Q: The target is a MIP18 family-like domain-containing protein from Chloroflexota, possibly one domain of it. The binder is a nanobody, numbered sequentially along the chain shown.
Target: MSLEATLREQILLRLVQVIDPETGVDVLRMQLVEDLEVDEATGTVSYRFRPSSPLCPLALSLATDIKHAIAGIPGVHQQHITVTNYVRAEDLTQIINQDEA
Starting nanobody: QVQLVESGGGSVQAGGSLRLSCAASGSTFMQFGDGWFRQAPGKEREGVAALIRVIGRGYYANSVKGRFTVSLDNAKNTVYLQMNSLKPEDTALYYCAAALTYSDDPLDVGGYNYWGQGTQVTVSA

Structure prediction before any mutation:
Amino acid sequence: MSLEATLREQILLRLVQVIDPETGVDVLRMQLVEDLEVDEATGTVSYRFRPSSPLCPLALSLATDIKHAIAGIPGVHQQHITVTNYVRAEDLTQIINQDEA
Amino acid sequence: QVQLVESGGGSVQAGGSLRLSCAASGSTFMQFGDGWFRQAPGKEREGVAALIRVIGRGYYANSVKGRFTVSLDNAKNTVYLQMNSLKPEDTALYYCAAALTYSDDPLDVGGYNYWGQGTQVTVSA
Repeated sequence: MSLEATLREQILLRLVQVIDPETGVDVLRMQLVEDLEVDEATGTVSYRFRPSSPLCPLALSLATDIKHAIAGIPGVHQQHITVTNYVRAEDLTQIINQDEA
Repeated sequence: QVQLVESGGGSVQAGGSLRLSCAASGSTFMQFGDGWFRQAPGKEREGVAALIRVIGRGYYANSVKGRFTVSLDNAKNTVYLQMNSLKPEDTALYYCAAALTYSDDPLDVGGYNYWGQGTQVTVSA
């Protein structure tokens, strides 16, 4: 429990617990989350999700796991996610931003 | 595989300062965190200070807070423990440790995968 951690710090600590099952390495060290921006006042989190391969078969599940990990943090109210480096980037971007819960 | 080598231990009078170093080699860019632990004769090993790399935050045992500072030189992959205002109670064998994965308590021995051999710190009254 870290009562003094900023919202950005809490997000980073949660994301190191999200593991890419193909590598066994967390999504931050795999560089799957880029340009993380946190508006502490509104609880709005924005980032780019970049699969390691344009044809990654786990893209939807990884994007979902990342979104759920961040959503579980008190103080996060909205996420804006942009998918890049993926053959269906626009479709996945639309899908992943569809629900806030 | 991570290898850790401590240095900088020695003897000092109460009120003095020492800086411990922990040089890491191997696959160390994958570390989640770095810890400093100490063990006095007849006592259990206890957490002293830790650094969580993803956020760059130091954590300290209450007995050393305000006197000790943990830091990292990324270029050398070396973790330091600056020890100021030393007291005879700080006398112990000091170990550095590396954690590869997340731990809720960065000062808990159980979260650490790799350990150095230890360096002696002796503080005389």
How does this first parent sit on the target?

A: All three CDRs meet the target's N-terminal stretch and nearby helices. In CDR1, the backbone of Met30 hydrogen-bonds to target Arg29 and its side chain lies against the same residue, while Phe32 rests on Leu13 and Val16. In CDR2, Val54 and Ile55 cover the greasy helix face around Leu12, and Arg57 forms a salt bridge with Glu9. In CDR3, the backbone of Leu100 hydrogen-bonds to Arg29, and Tyr102 lies over Leu13, Val16 and Gln17. Nothing here comes from a lab: a model predicts each structure, and its own score for the interface decides how each mutation is judged.

Q: Take a double mutant in CDR2: threonine in place of Arg57, and histidine in place of Tyr59. What changes?

A: In the parent, Arg57 pairs with target Glu9, while Tyr59 has no steady contact. This mutant is predicted to bind worse, so the parent stays. Neither new side chain gets a reliable position. A likely factor is that threonine carries no charge to pair with Glu9, though the histidine came along too.

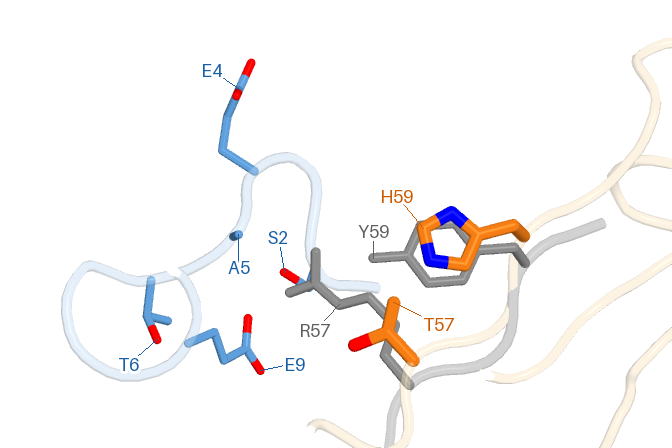
Threonine in place of Arg57 and histidine in place of Tyr59, with the old side chains gray, the new ones orange and target residues including Glu4 and Glu9 blue. Each close-up shows one of several predicted models, with close polar atoms joined by dashes; the text follows the consensus of the predictions, so the two can differ.

Q: Next, phenylalanine in place of Ile55 in CDR2, together with tyrosine in place of Leu100 in CDR3?

A: Ile55 nestles among target Glu9, Leu12 and Leu13, and Leu100 offers its backbone to Arg29. With both replaced, the modelled interaction gets much weaker, and the parent is kept. The model cannot place either newcomer with confidence. Phenylalanine is as greasy as isoleucine but bulkier, so size may matter at 55; the pair leaves the blame unassigned.

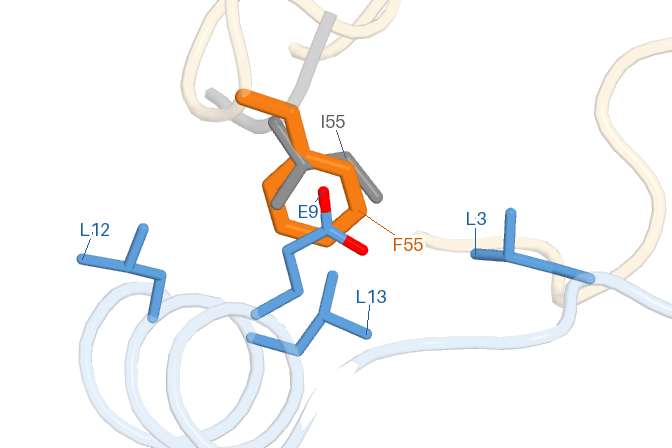
Phenylalanine in place of Ile55, near target Glu9, Leu12 and Leu13.

Q: What about a single mutation in CDR1, leucine in place of Met30?

A: Met30 meets Arg29 twice, through its backbone and its side chain. Predicted affinity is essentially unchanged, and the parent carries on as it was. Leucine keeps both contacts, which fits: the backbone bond doesn't need a particular side chain, and both side chains are flexible enough and nonpolar.

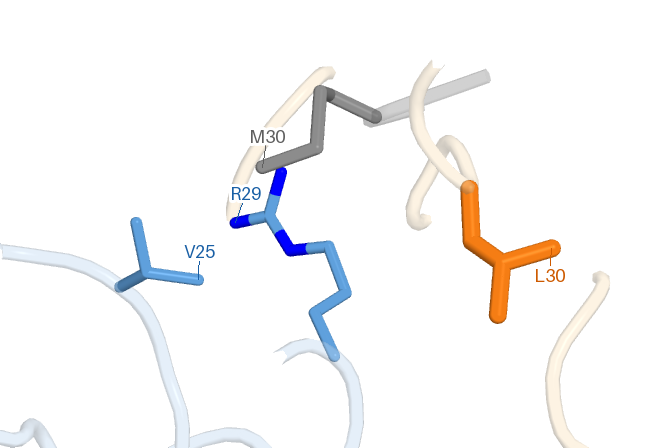
Leucine in place of Met30, near target Arg29.

Q: In CDR3, valine in place of Tyr102?

A: Tyr102 spreads over target Leu13, Val16 and Gln17. The mutant ranks lower than the parent, which remains the reference. Valine has no dependable pose there. Being smaller and lacking an aromatic ring, it probably covers less of this surface, and as the only mutation it owns the loss.

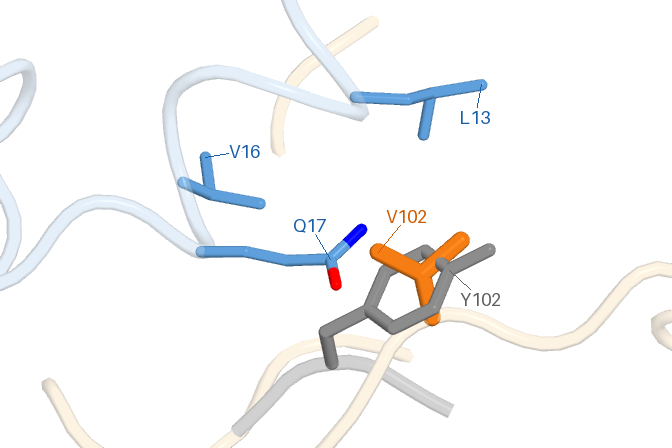
Valine in place of Tyr102, near target Leu13, Val16 and Gln17.

Q: Then a pair: valine in place of Ile55 and phenylalanine in place of Tyr102?

A: Both old residues sit on the helix face, Ile55 against Glu9, Leu12 and Leu13, Tyr102 against Leu13, Val16 and Gln17. Again the prediction is for worse binding, and the parent is unchanged. Neither replacement is placed confidently. Each is a modest change: valine is slightly smaller than isoleucine, and phenylalanine lacks tyrosine's hydroxyl. Which one costs more can't be told.

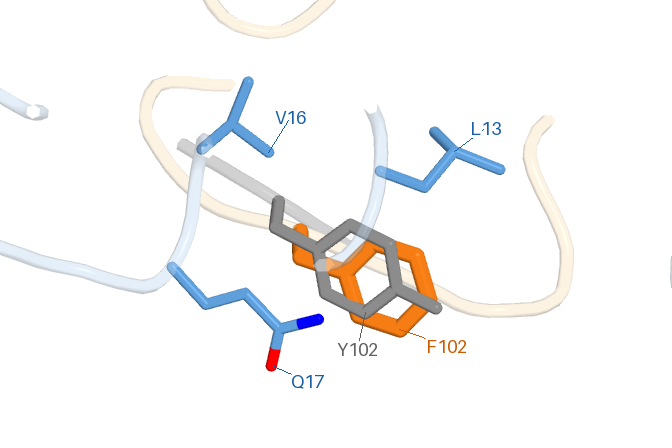
Phenylalanine in place of Tyr102, near target Leu13, Val16 and Gln17.

Q: Two more CDR3 mutations: isoleucine in place of Ala99 and glutamate in place of Asp105?

A: Neither old residue has a steady target contact. Predicted affinity increases, and this mutant becomes the parent. Ile99 still touches nothing on the target, and Glu105 only grazes Ser2. The new contacts lie elsewhere: Ile52 against Leu3, the Tyr59 side chain hydrogen-bonded to the backbone of Glu4, and the backbone of Asp104 bonded to Ser2. The loops may have settled closer to the target's N-terminus, but the contacts don't show which mutation is responsible.

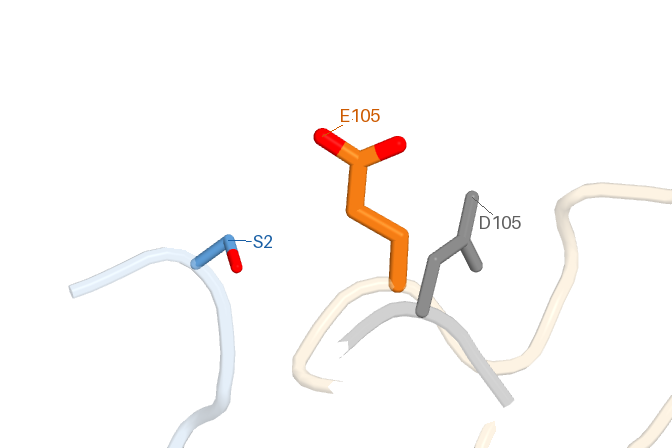
Glutamate in place of Asp105, near target Ser2.

Q: On this new parent, asparagine in place of Ile55 and serine in place of Asp104?

A: Ile55 still sits among Glu9, Leu12 and Leu13; Asp104 bonds to Ser2 through its backbone and leans on Leu3. The modelled interaction becomes far weaker, so the parent holds. Both new residues lack a trustworthy position. Polar asparagine is a poor match for the two leucines, a plausible part of the loss, with serine's share unknown.

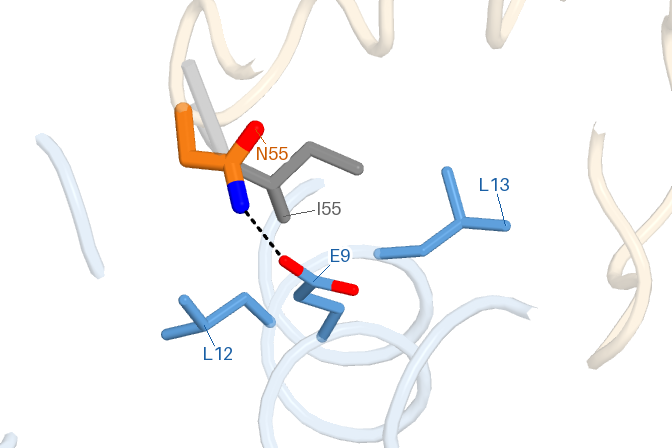
Asparagine in place of Ile55, near target Glu9, Leu12 and Leu13.

Q: And arginine in place of Ile55 with lysine in place of Tyr59, both in CDR2?

A: Here Ile55 keeps its greasy contacts, while Tyr59 lies on Leu3 and hydrogen-bonds through its side chain to the backbone of Glu4. This mutant ranks far below the parent, which stays. Neither long, charged side chain is confidently placed. A charge set against Leu12 and Leu13 is probably unwelcome, even with Glu9 nearby, but lysine at 59 may contribute.

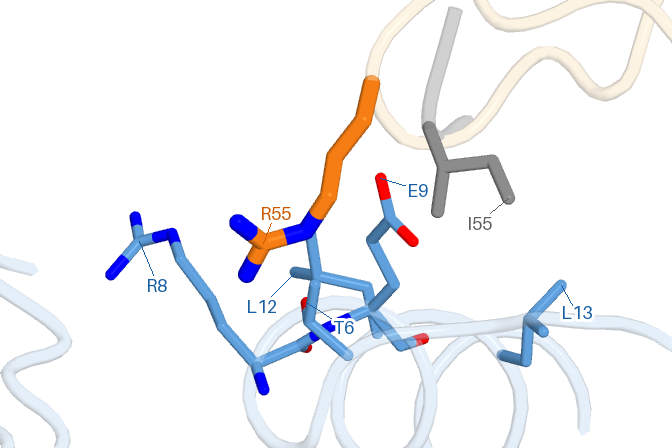
Arginine in place of Ile55, laid onto the earlier design's pose, near target Glu9, Leu12 and Leu13.

Q: Methionine in place of Phe29 in CDR1, plus valine in place of Ile55?

A: Phe29 rests on target Arg29, and Ile55 is as before. A large drop in predicted affinity follows, and the parent survives. Val55 holds the same three contacts as isoleucine, whereas Met29 has no steady one. Tyr59 also loses its bond to Glu4, and Asp104 and Pro106 come away from Leu3. The loss of the aromatic ring at 29 is the likelier cause, though the pair doesn't prove it.

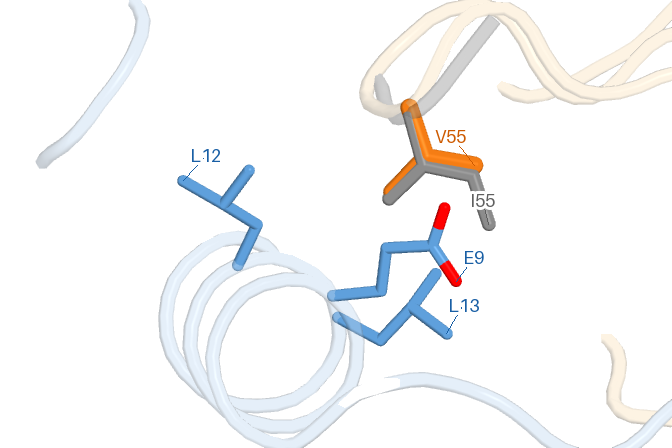
Valine in place of Ile55, near target Glu9, Leu12 and Leu13.

Q: Threonine in place of Tyr102, alone?

A: In this parent Tyr102 covers Leu13 and Gln17. The mutant is predicted to bind much worse and is dropped. Threonine finds no reliable pose. Like valine earlier, it is small and has no ring, which suggests that this spot needs tyrosine's broad surface.

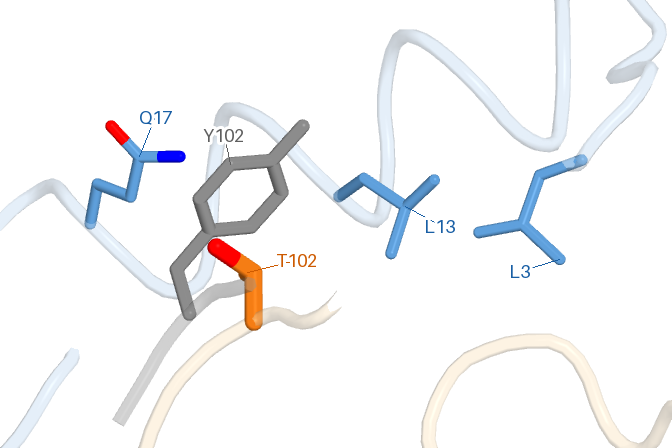
Threonine in place of Tyr102, near target Leu3, Leu13 and Gln17.

Q: One position earlier, arginine in place of Thr101?

A: Thr101 has no steady contact with the target. The ranking barely moves, and the parent is retained. Arg101 makes no steady contact either, so the side chain here seems to matter little to the interface.

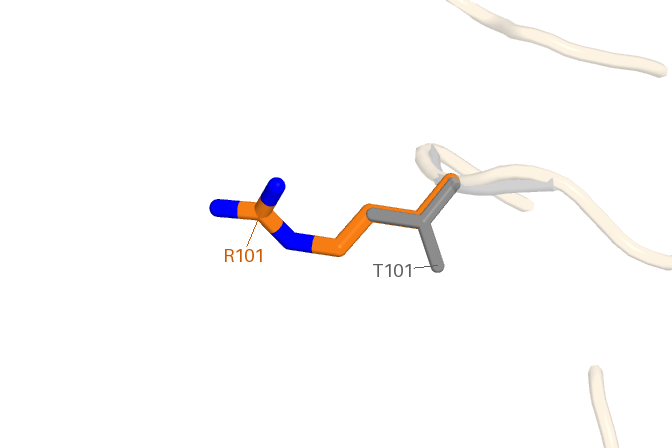
Arginine in place of Thr101, with no target residue close enough to be drawn.

Q: Serine in place of Phe29, along with isoleucine in place of Asp104?

A: Phe29 lies on Arg29; Asp104 bonds to Ser2 through its backbone and touches Leu3. Together the mutations leave the modelled interaction far weaker, and the parent stands. Neither new residue is placed with confidence. Serine is small and polar, so it likely can't replace phenylalanine's contact, but isoleucine's part can't be separated.

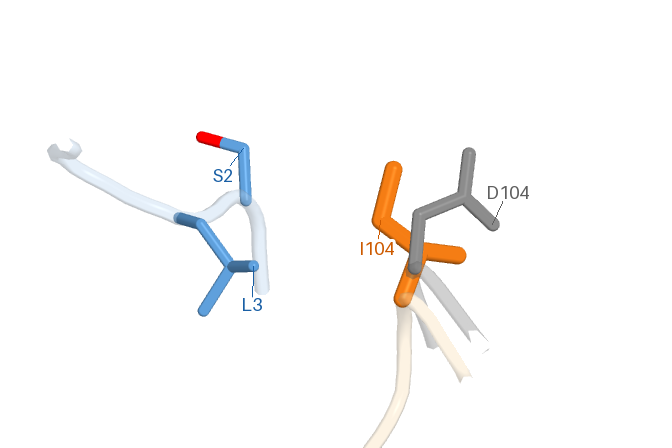
Isoleucine in place of Asp104, near target Ser2 and Leu3.

Q: Valine in place of Pro106, in CDR3?

A: Pro106 sits against target Leu3. Predicted binding is about level with before, so the parent isn't replaced. Val106 keeps the Leu3 contact, as one nonpolar residue standing in for another might, although the backbone bond from Asp104 to Ser2 disappears.

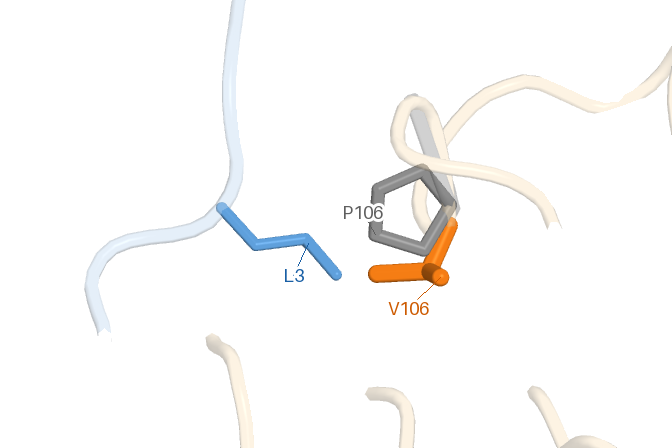
Valine in place of Pro106, near target Leu3.

Q: The same valine in place of Pro106, now joined by isoleucine in place of Gln31 in CDR1?

A: Gln31 has no steady target contact, and Pro106 has its place on Leu3. This pair ranks higher, and it becomes the parent. Ile31 lightly touches Arg29, and Val106 now only brushes Leu3. Since the valine alone made no real difference, the gain probably depends on isoleucine at 31, by itself or in combination; the faint contacts don't explain it further.

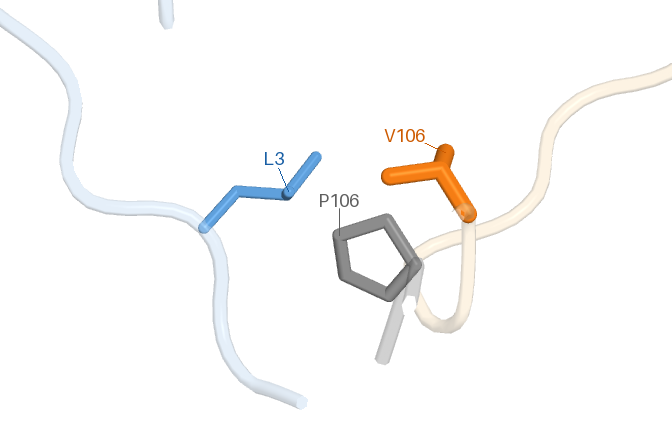
Valine in place of Pro106, near target Leu3.

Q: From there, valine in place of Ile52 in CDR2?

A: Ile52 lies against target Leu3 and Leu13. The modelled interaction gets stronger, and the mutant is the new parent. Val52 itself touches less, just skimming Leu13, while Val106 now settles on Leu3. Perhaps the smaller side chain makes room, but the contacts alone don't settle it.

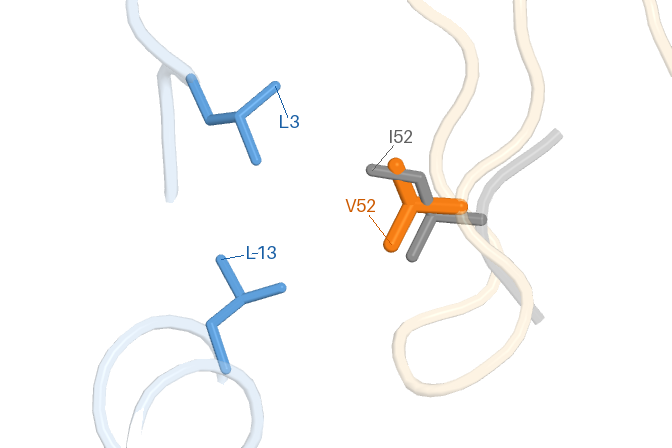
Valine in place of Ile52, near target Leu3 and Leu13.

Q: Valine in place of Tyr59 and arginine in place of Tyr102?

A: Tyr59 touches Leu3 and Glu4 and bonds through its side chain to Glu4's backbone; Tyr102 covers Leu13 and Gln17. Predicted affinity decreases sharply, and the parent is kept. Arg102 actually holds Leu13 and Gln17 and adds a side-chain bond to Leu13's backbone. Val59, however, shifts to Met1 and can't make tyrosine's hydrogen bond. Phe32 also loses Val16, and Val106 loses Leu3. More contacts at 102 evidently don't rescue the pair.

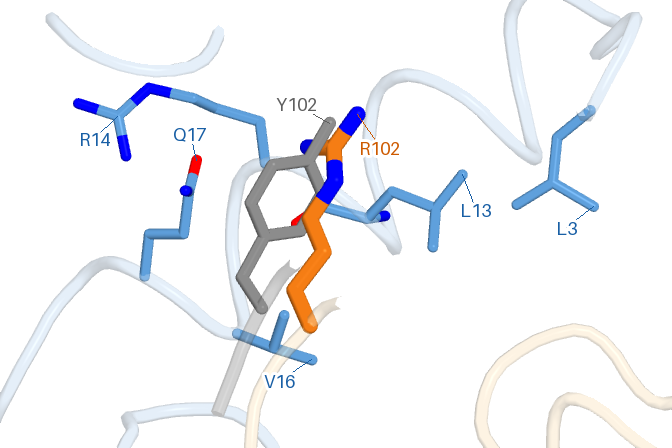
Arginine in place of Tyr102, near target Leu13, Val16 and Gln17.

Q: Finally, proline in place of Ile31 and tyrosine in place of Asp104?

A: Ile31 now bonds to Arg29 through its backbone, and Asp104 rests on Leu3. The mutant is predicted to bind worse, so the parent remains. Tyr104 reaches Met1 and Ser2, but Pro31 has no steady contact, and the backbone bond from Phe29 to Arg29 is lost too. Proline's backbone has no N–H to offer, and its rigidity may disturb this loop, though tyrosine could share the blame.

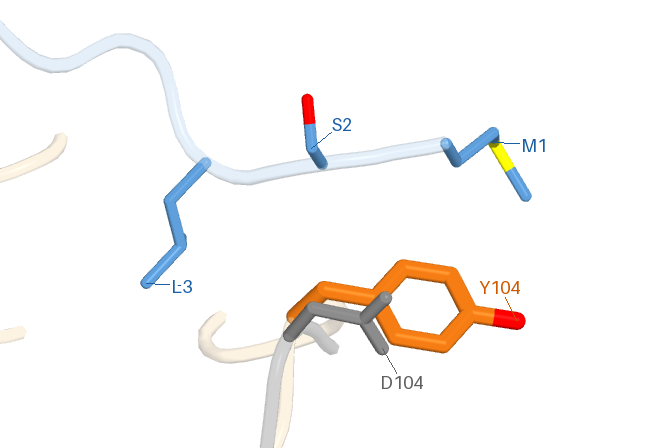
Tyrosine in place of Asp104, near target Met1, Ser2 and Leu3.

Q: Which design ends up best?

A: It is the parent with isoleucine at 31 and 99, valine at 52 and 106, and glutamate at 105. It ranks far above the start, with moderate confidence in its modelled interface.
Final nanobody: QVQLVESGGGSVQAGGSLRLSCAASGSTFMIFGDGWFRQAPGKEREGVAALVRVIGRGYYANSVKGRFTVSLDNAKNTVYLQMNSLKPEDTALYYCAAILTYSDEVLDVGGYNYWGQGTQVTVSA

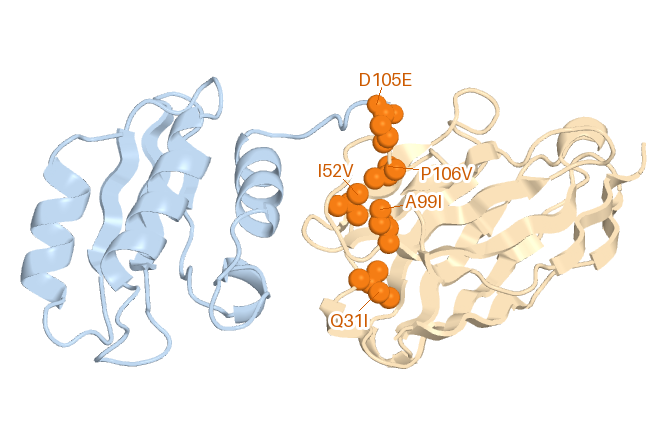
The whole final complex, target pale blue and binder pale orange, with the side chains that differ from the start as orange spheres.

Q: So what does this target want from a binder?

A: The predictions favor a greasy center with polar anchors around it. Tyr102 is the clearest case: valine and threonine each hurt on their own, so keep a broad aromatic over Leu13 and Gln17. At 55, keep isoleucine against Leu12 and Leu13; polar, charged and bulkier replacements all came out far worse, though always with a partner mutation. Valine there can hold the contacts, but it too was tried only in losing pairs.

Around that center, Arg57 suits Glu9 through its charge, Tyr59 reaches Glu4's backbone, and Phe29 and Asp104 also look worth keeping; these four were tested only in pairs, so the evidence is softer. In CDR1, the backbone bonds to Arg29 recur, with isoleucine favored at 31 and proline best avoided. Near Leu3, a small nonpolar residue suits 106, and valine is preferred to isoleucine at 52. Positions 30 and 101 tolerated the single changes tried, leaving some freedom there.